Mutations of a nanobody against a bacterial SMI1/KNR4 family protein

A phenylalanine on one strand of the target, a bacterial SMI1/KNR4 family protein, meets aromatic rings from two different loops of the starting nanobody. The site around it combines strands that offer backbone hydrogen bonds with a helical face of alanines and charged residues. All structures and binding effects described here are computational predictions, not measurements.

Target sequence: MEQLLTKTELPEWFSYPRKFLRIVEQNLLNFDPWIILEGERLRDHYTGLKKRYPYRDIVPFARREDNDDIMCWDKNNPHEVIIIHDFASEGYEYVGKFDSFWDWIRAAVEATIEYDE

Starting nanobody: EVQLVESGGGLVQAGGSLRLSCAASGFLFKFWVMGWYRQAPGKQRVVVASINNNDITTYSNSVKGRFTISRDNAKNTVYLQMNSLKPEDTAVYYCAKARQFGPPRSTGDVVYWGQGTQVTVSS

This is the structural model for those sequences.
């Protein structure tokens, strides 16, 4: 099974940013409580989000392990990353956003640092 | 070192207003959910208001329409504008940095607290 979604699995509007691919290539996948999704888990989340929120054009890339928050790229805002609270009722799933993938990385590292607080 | 320093508390007559400020340092303020909690004498500390990193706000039912939370990311500061104050608003008010990105609901949702500022509303 491929680590990430393949070109045939991905929607036409999306290709992985080089910045994200670099993080994955360096095996920087665990920012407990955040984890970058890969393999079967990635596909399960992608399929689930399409079923639950079919009106959204999103591609997941990370999840929080202590709740159901999922980080996604968004067709409508391609330079941002958004937080979807999975399993929320339709219309209540949007939690917020970061202005870039790197802003999320900074926040994810900070969450890892506070884990022992 | 994370620090949250509240100011702006005091004594005010019922119907009056106060503006609380919380100066934050030691973390990436603009990315996090901030909140105001309060603790009345002999009561549990409860959430009053929260604001996420995108200015989405949540209020407890007891303060909706009277209180406004806001933030200034350039100054690393969160505010609580408190209008139409009532004696039951008397409490120590605490600035809080939330653990997660959803609205905080309990004290378990808070990772850092300020030391608090007293608000007293007289009849």
């Amino acid at each position: 099974m491929e680590q990430l979604l393949t070109k045939t699995e991905l929607p036409e509007w999306f290709s992985y940013p080089r910045k994200f691919l670099r993080i994955v290539e360096q095996n920087l996948l665990n920012f407990d409580p955040w984890i970058i999704l890969e393999g079967e888990r990635l596909r399960d989340h992608y399929t689930g989000l399409k079923k639950r929120y079919p009106y959204r054009d999103i591609v997941p890339f990370a999840r929080r392990e202590d709740n159901d928050d999922i980080m996604c790229w968004d067709k409508n805002n391609p330079h941002e990353v958004i937080i979807i609270h999975d399993f929320a009722s339709e219309g209540y799933e949007y939690v917020g956003k970061f202005d870039s993938f790197w802003d999320w990385i900074r926040a994810a590292v900070e969450a890892t640092i506070e884990y022992d607080e | 070192e994370v620090q949250l320093v509240e100011s702006g508390g005091g004594l005010v007559q019922a119907g009056g207003s106060l503006r609380l400020s919380c100066a934050a340092s030691g973390f990436l303020f603009k990315f996090w959910v901030m909140g105001w909690y309060r603790q009345a004498p002999g009561k549990q500390r409860v959430v009053v208001a929260s604001i996420n990193n995108n200015d989405i706000t949540t209020y407890s039912n007891s303060v909706k329409g009277r209180f406004t939370i806001s933030r200034d990311n350039a100054k690393n500061t969160v505010y609580l504008q408190m209008n139409s104050l009532k004696p039951e608003d008397t409490a120590v008010y605490y600035c809080a940095k939330a653990r997660q990105f959803g609205p905080p609901r309990s004290t378990g949702d808070v990772v850092y607290w300020g030391q608090g500022t007293q608000v007293t509303v007289s009849s």

Numbering is sequential along each chain and follows no antibody scheme. At the start, Leu28, Phe31 and Trp32 of the binder's CDR1 cover the helical face, with Phe31 also reaching target Phe98. In CDR2, Asn52, Asn53 and Asn54 hydrogen-bond to the backbone of target Val95 or Lys97. In CDR3, Phe101 rests against target Trp34, Ile83 and Phe98. Both chains have a Lys97, and the binder's pairs with target Glu114. Each candidate is compared with its parent sequence, the best design at that point.

(1) Framework Thr58 to Asp and CDR3 Val111 to Ala are together predicted to be advantageous. Position 58 has no stable target contact in either form. Ala111 lies against target Glu114 as the valine does, and binder Gln100 loses its hydrogen bond to target Asn67. These contacts do not explain the gain, and neither mutation can be credited alone. Both are carried forward.

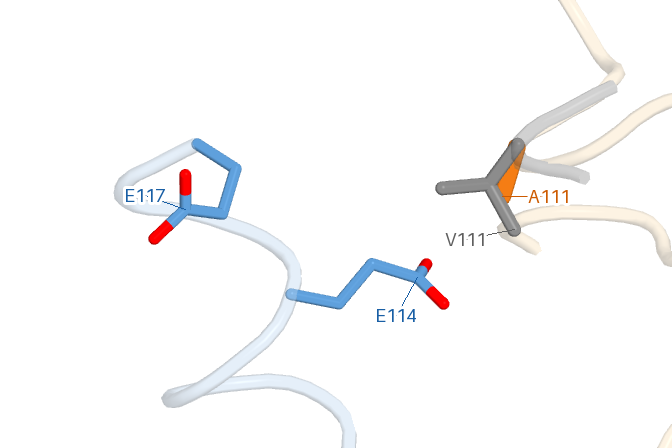
Binder Val111 to Ala, with the old side chain in gray, the new one in orange and target Glu114 and Glu117 in blue. In every panel, a dashed line is a polar contact in that particular model; the text counts only contacts that most of the models share.

(2) With Phe27 to Lys in CDR1 and Asn54 to Ile in CDR2, predicted binding is reduced. Position 27 gives up a marginal contact with target Glu110. Ile54 lies along target Tyr94 through Lys97, but its hydrocarbon side chain cannot keep the hydrogen bond to the Lys97 backbone. CDR1 contacts also shift: Lys30 gains a salt bridge to target Asp99, while Phe31 leaves target Arg106 and Ala107. Either mutation could be responsible, and neither is kept.

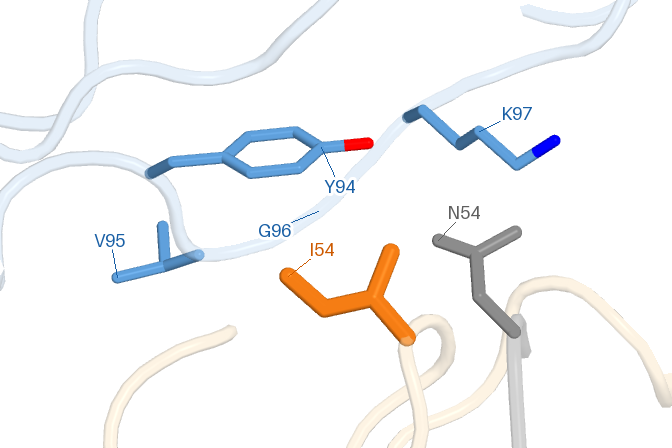
Binder Asn54 to Ile, beside target Tyr94, Val95, Gly96 and Lys97.

(3) Trp32 to Gln, in CDR1, is predicted to be damaging. The tryptophan hydrogen-bonds to target Glu110 and covers Ala111, whereas glutamine only grazes Glu110 and Glu114. Binder Leu28 also loses its backbone hydrogen bond to target Glu110, and binder Phe31 its contact with target Ala107. The indole probably suits this helix by supplying a hydrogen-bond donor and a broad nonpolar face together.

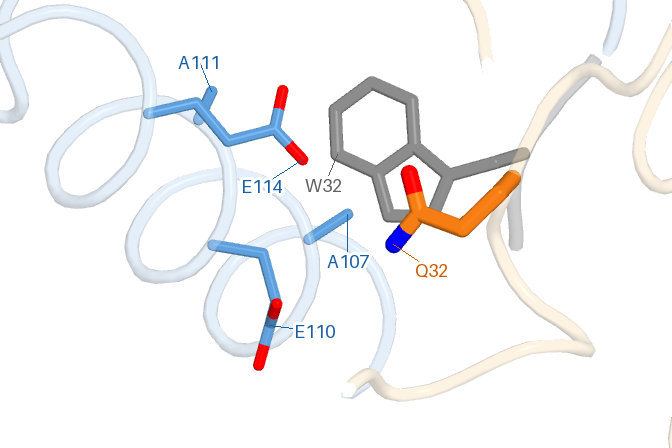
Binder Trp32 to Gln, with target Ala107, Glu110, Ala111 and Glu114.

(4) This candidate combines Trp32 to Arg with framework Asp58 to Tyr, and predicted binding is greatly reduced. Arg32 forms salt bridges with target Glu110 and Glu114 but no longer covers Ala111. Position 58 still makes no lasting contact. Charge pairing may be a poor substitute for the ring's packing, although the framework mutation could share the cost.

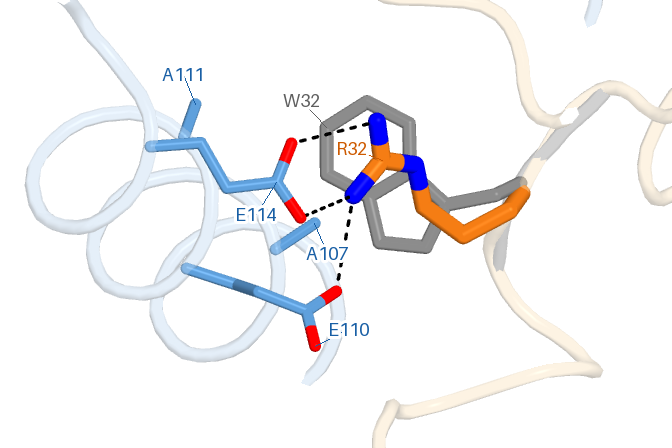
Binder Trp32 to Arg, shown against target Ala107, Glu110, Ala111 and Glu114.

(5) Phe27 to Tyr in CDR1 and Gly102 to Ile in CDR3 leave predicted binding essentially unchanged. Tyrosine, like phenylalanine, only brushes target Glu110. Ile102 turns a faint contact with target Val95 into packing against His85 and Val95, and binder Gln100 regains its hydrogen bond to target Asn67. The added contacts bring no evident net benefit, and the parent sequence stands.

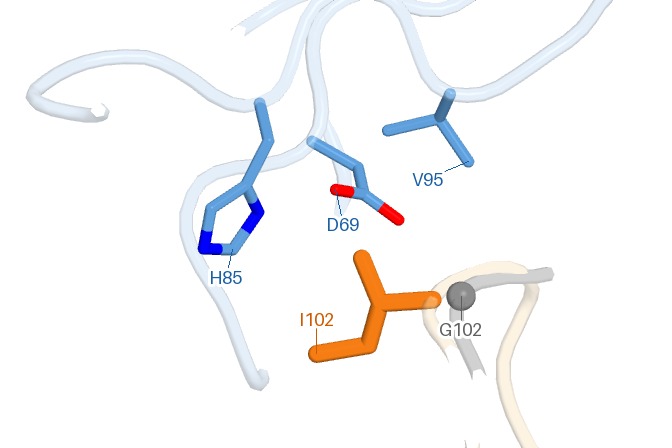
Binder Gly102 to Ile, near target Asp69, His85 and Val95.

(6) Phe27 to Gly is predicted to be tolerated, with no clear gain or loss. Both residues make only glancing contact with target Glu110, although binder Trp32 slips off target Ala111 in the mutant. Since the whole ring can be removed, it appears to contribute little at the interface. The mutation is not adopted.

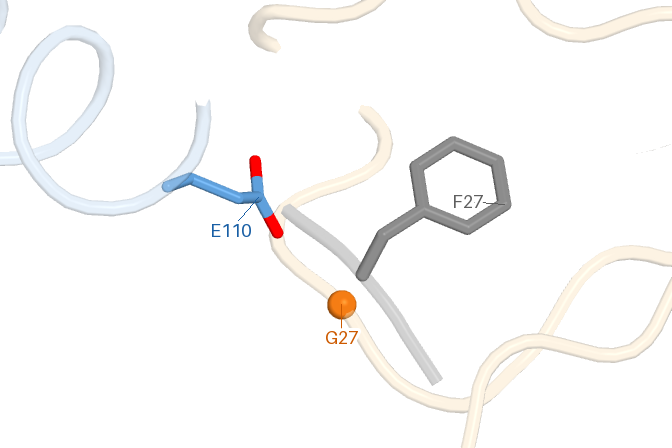
Binder Phe27 to Gly, with target Glu110.

(7) When Phe31 to Tyr in CDR1 accompanies Arg99 to Tyr in CDR3, predicted binding is sharply reduced. In the parent sequence, Phe31 sits among target Phe98, Asp103, Arg106 and Ala107, and the backbone of Arg99 hydrogen-bonds to target Arg64. The candidate cannot be placed reliably on the target, so its contacts are unknown. An added hydroxyl may fit poorly in the close surroundings of position 31, but the change at 99 could also be the cause.

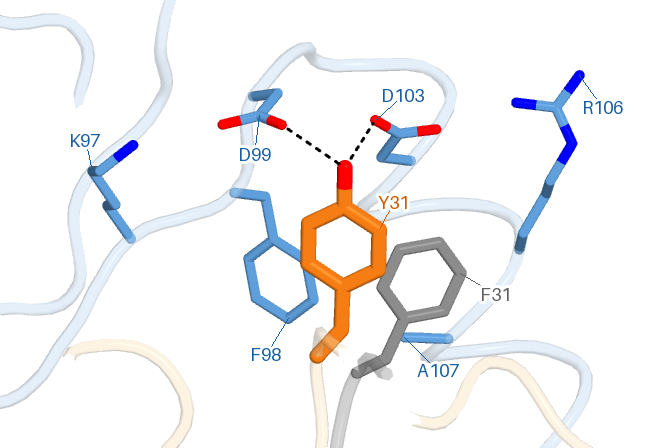
Binder Phe31 to Tyr, with target Lys97, Phe98, Asp99, Asp103, Arg106 and Ala107.

(8) Asn54 to Gln, in CDR2, reduces predicted binding. Glutamine rests against target Lys97 without making the asparagine's hydrogen bond to its backbone. Binder Asn52 also loses its bond to the target Val95 backbone, and binder Phe31 its contact with target Ala107. The amide is retained, so reach seems to matter: one extra methylene may put the loop out of register with the strand.

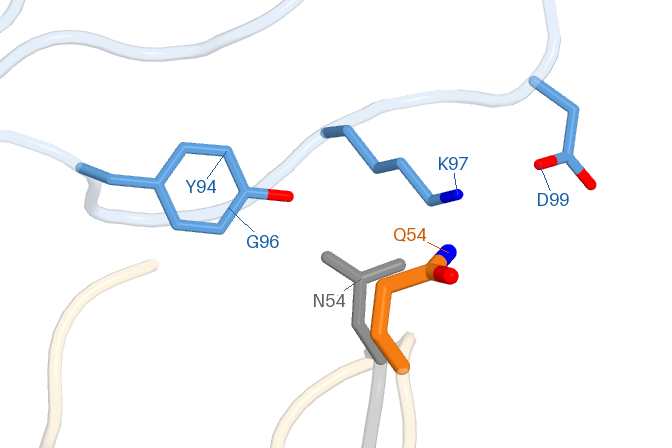
Binder Asn54 to Gln, alongside target Tyr94, Gly96, Lys97 and Asp99.

(9) Asn54 to Tyr is predicted to be severely damaging. The tyrosine lies against target Lys97 and hydrogen-bonds to both the backbone and the side chain of Asp99, while the bond to the target Lys97 backbone disappears. New bonds farther along the chain apparently do not replace the one made by the short amide.

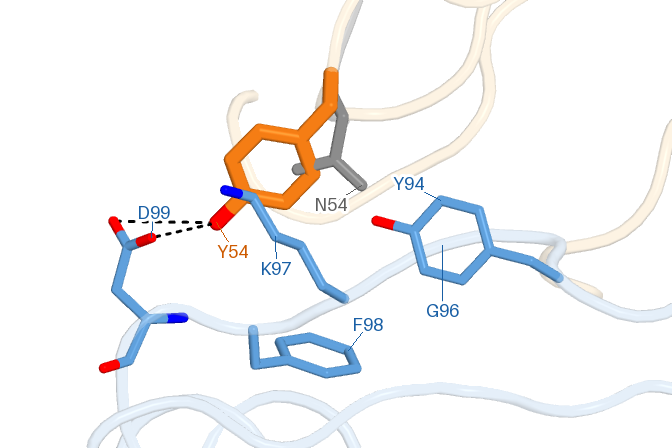
Binder Asn54 to Tyr, with target Tyr94, Gly96, Lys97, Phe98 and Asp99.

(10) For Trp32 to Phe in CDR1 with Ile56 to Gly in CDR2, predicted binding is reduced. Phe32 contacts target Ala107 and Glu110 but has no donor for the hydrogen bond to Glu110. Gly56 loses the isoleucine's light touch on target Tyr94 and Val95. Binder Leu28 also parts from target Arg106 and loses its backbone bond to Glu110. An aromatic ring alone may be insufficient at 32, though the two mutations are not separated here.

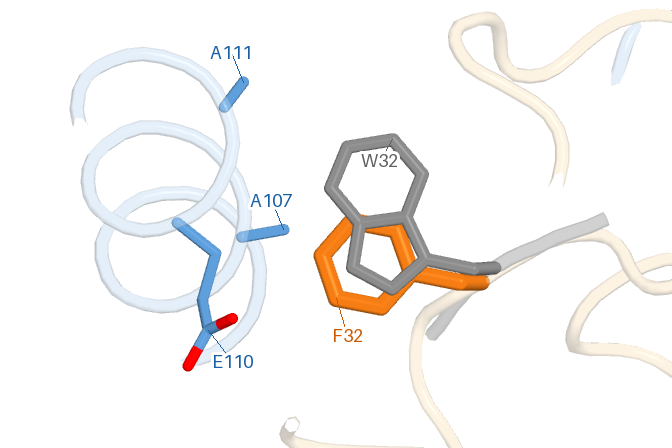
Binder Trp32 to Phe, beside target Ala107, Glu110 and Ala111.

(11) The binder's Lys97 to His, in CDR3, is predicted to be damaging. Lysine forms a salt bridge with target Glu114, while histidine makes no persistent target contact. Histidine is shorter and mostly uncharged at neutral pH, so the missing ion pair is the likely explanation.

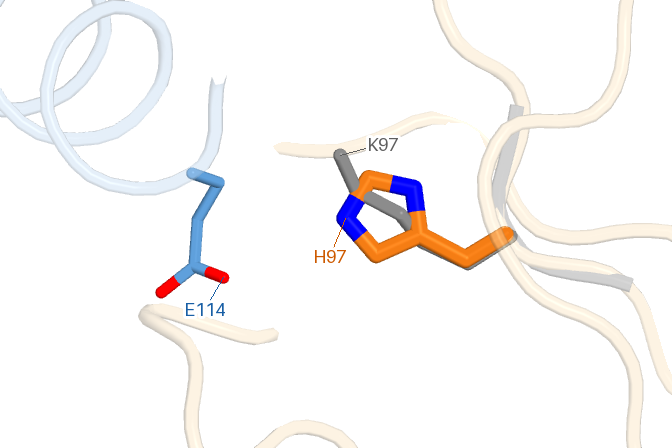
Binder Lys97 to His, with target Glu114.

(12) Pairing Trp32 to Tyr with Ile56 to Gly greatly reduces predicted binding. In the parent sequence, Trp32 engages target Glu110 and Ala111, and Ile56 skims target Tyr94 and Val95. No dependable bound arrangement emerges for the candidate. Because candidate 10 also carries Gly56, tyrosine appears less suitable than phenylalanine in that background, perhaps because its hydroxyl projects differently from the indole NH.

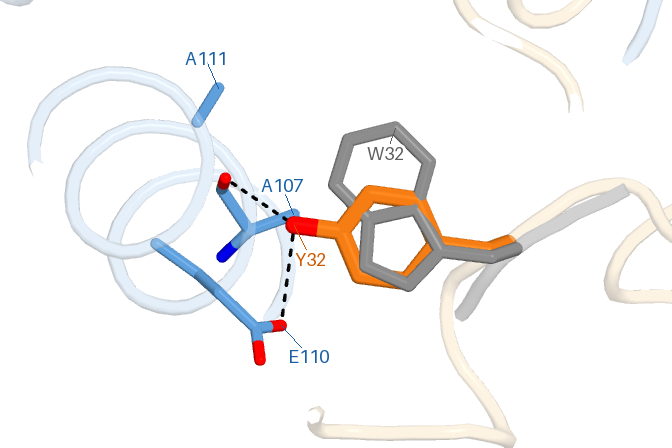
Binder Trp32 to Tyr, near target Ala107, Glu110 and Ala111.

(13) Ile56 to Trp, in CDR2, is predicted to be damaging. The isoleucine is only just in contact with target Tyr94 and Val95, whereas tryptophan spreads over Tyr94, Val95 and Gly96. The contacts do not account for the loss, but they show that covering more of this surface need not improve predicted binding.

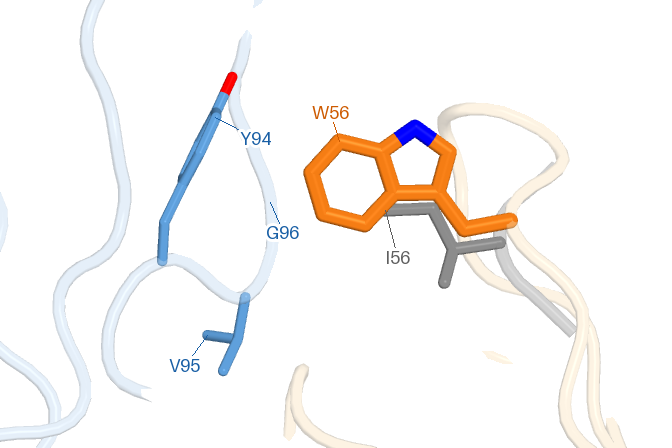
Binder Ile56 to Trp, with target Tyr94, Val95 and Gly96.

(14) With Asn53 to Leu, in CDR2, predicted binding is improved. The asparagine's hydrogen bond to the target Lys97 backbone gives way to leucine packing against target Phe98. That ring already contacts binder Phe31 and Phe101, so leucine probably extends a hydrophobic cluster, while binder Asn52 and Asn54 continue to hold the strand. This candidate becomes the parent sequence.

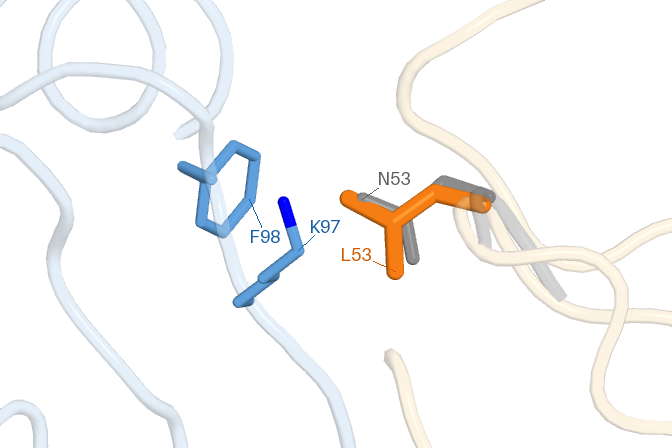
Binder Asn53 to Leu, beside target Lys97 and Phe98.

(15) Phe27 to His and Leu53 to Tyr are jointly predicted to be highly damaging. The modelled complex is too uncertain to show what replaces the leucine's contact with target Phe98 or the phenylalanine's faint one with target Glu110. Since position 27 accepts glycine, an oversized or too polar residue at 53 is a plausible cause, but an effect of His27 cannot be excluded.

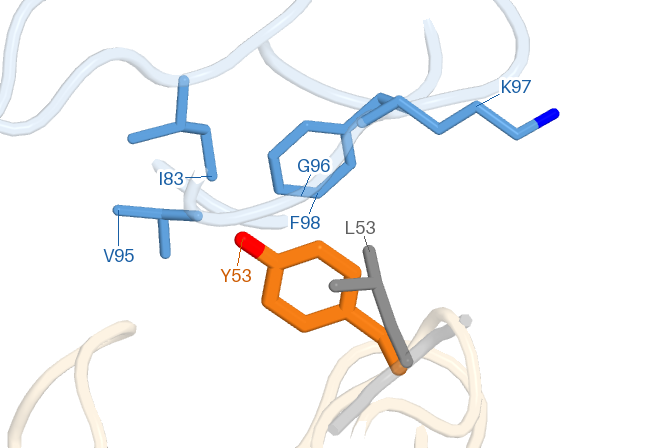
Binder Leu53 to Tyr, with target Ile83, Val95, Gly96, Lys97 and Phe98.

(16) Two adjacent CDR1 mutations, Phe27 to Leu and Leu28 to Ile, reduce predicted binding. Position 27 remains at the fringe of target Glu110. Ile28 keeps both the packing and the backbone hydrogen bond with Glu110 but no longer reaches target Arg106. Binder Trp32 gains packing with target Glu110, and binder Phe101 loses it with target Ala107. Branching closer to the backbone may suit position 28 less well, though neither mutation is tested alone.

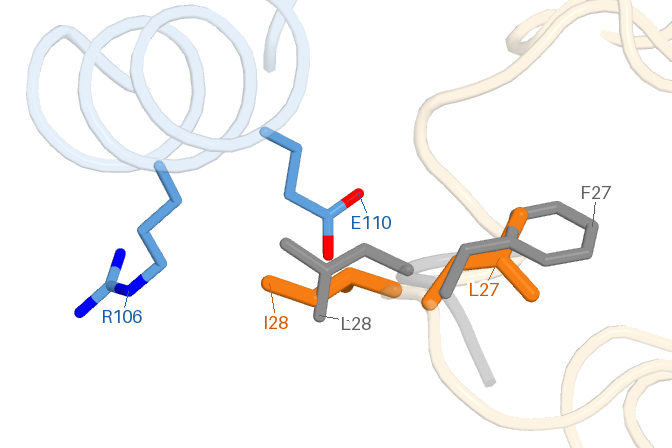
Binder Leu28 to Ile and Phe27 to Leu, with target Arg106 and Glu110.

(17) Asn54 to Trp is predicted to be very damaging. In the parent sequence, the asparagine both touches target Lys97 and hydrogen-bonds to its backbone. The mutant has no trustworthy placement on the target. The bulky indole presumably cannot reproduce this close polar contact, in keeping with the isoleucine, glutamine and tyrosine variants.

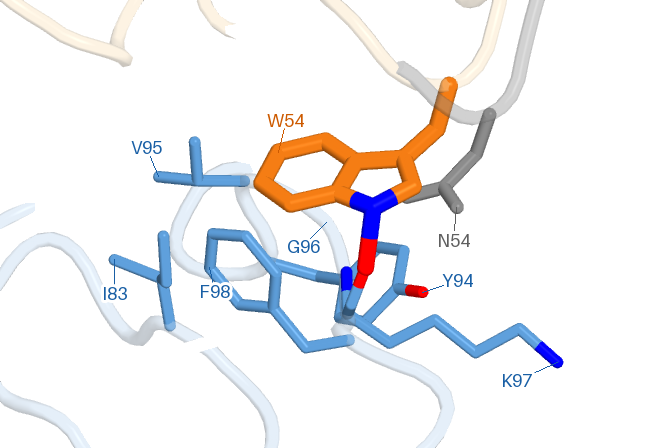
Binder Asn54 to Trp, with target Ile83 and Tyr94 through Phe98.

(18) Asn54 to Tyr, now next to Leu53, strongly reduces predicted binding. Unlike candidate 9, this one yields no reliable contacts to compare with the asparagine's bond to the target Lys97 backbone. The large penalty with either asparagine or leucine at 53 suggests that the preference belongs to position 54 itself.

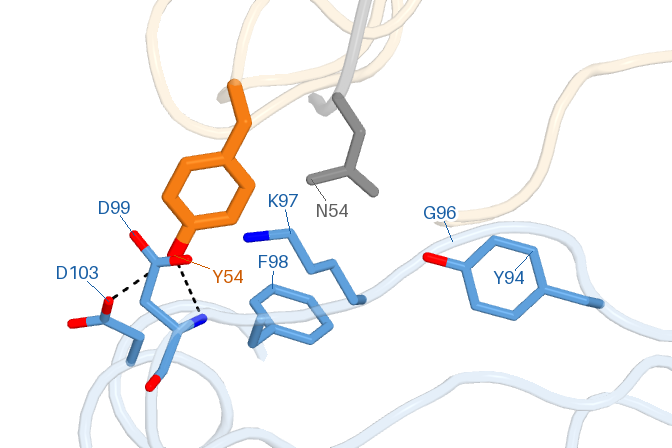
Binder Asn54 to Tyr, near target Tyr94, Gly96 through Asp99, and Asp103.

The best design overall is candidate 14, which carries Asn53 to Leu, Thr58 to Asp and Val111 to Ala. Its predicted binding is greatly improved over the start, and its interface is modelled with confidence.

Final nanobody: EVQLVESGGGLVQAGGSLRLSCAASGFLFKFWVMGWYRQAPGKQRVVVASINLNDITDYSNSVKGRFTISRDNAKNTVYLQMNSLKPEDTAVYYCAKARQFGPPRSTGDVAYWGQGTQVTVSS

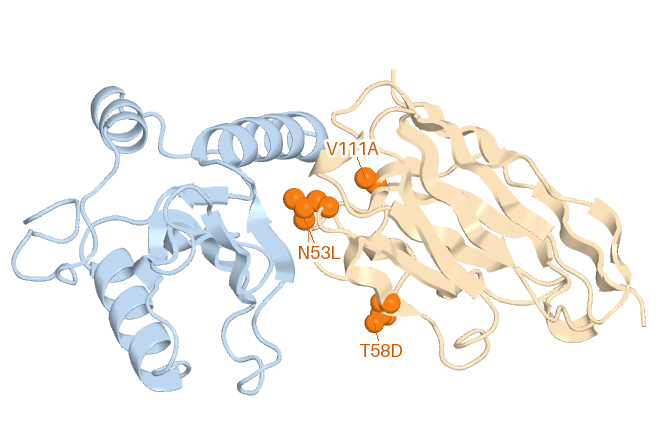
The whole final complex, with the target in pale blue, the binder in pale orange and the side chains that differ from the start as orange spheres.

For this target, the predictions favor a hydrophobic cluster around target Phe98, built from binder Phe31, Leu53 and Phe101. Beside it they favor short amides that bond to the strand backbone, binder Asn52 to target Val95 and binder Asn54 to target Lys97. On the helical face, they favor leucine at binder position 28, spanning target Arg106 and Glu110, and tryptophan at 32, covering the target alanines while donating a hydrogen bond to Glu110. A long, positively charged lysine at binder position 97 pairs with target Glu114. Single mutations support the choices at 32, 53, 54 and 97. The case for 28 and 31 rests on paired mutations, and that for 52 and 101 on contacts alone.

The predictions argue against longer or bulkier side chains at binder position 54, replacing the indole at 32, histidine at 97 and tryptophan at 56. Less certainly, they disfavor tyrosine at 31 or 53. Position 27 can do without its ring, and extra packing at 102 brings no evident gain. In general, a side chain whose size and chemistry match its patch of the target is favored over one that simply adds contacts.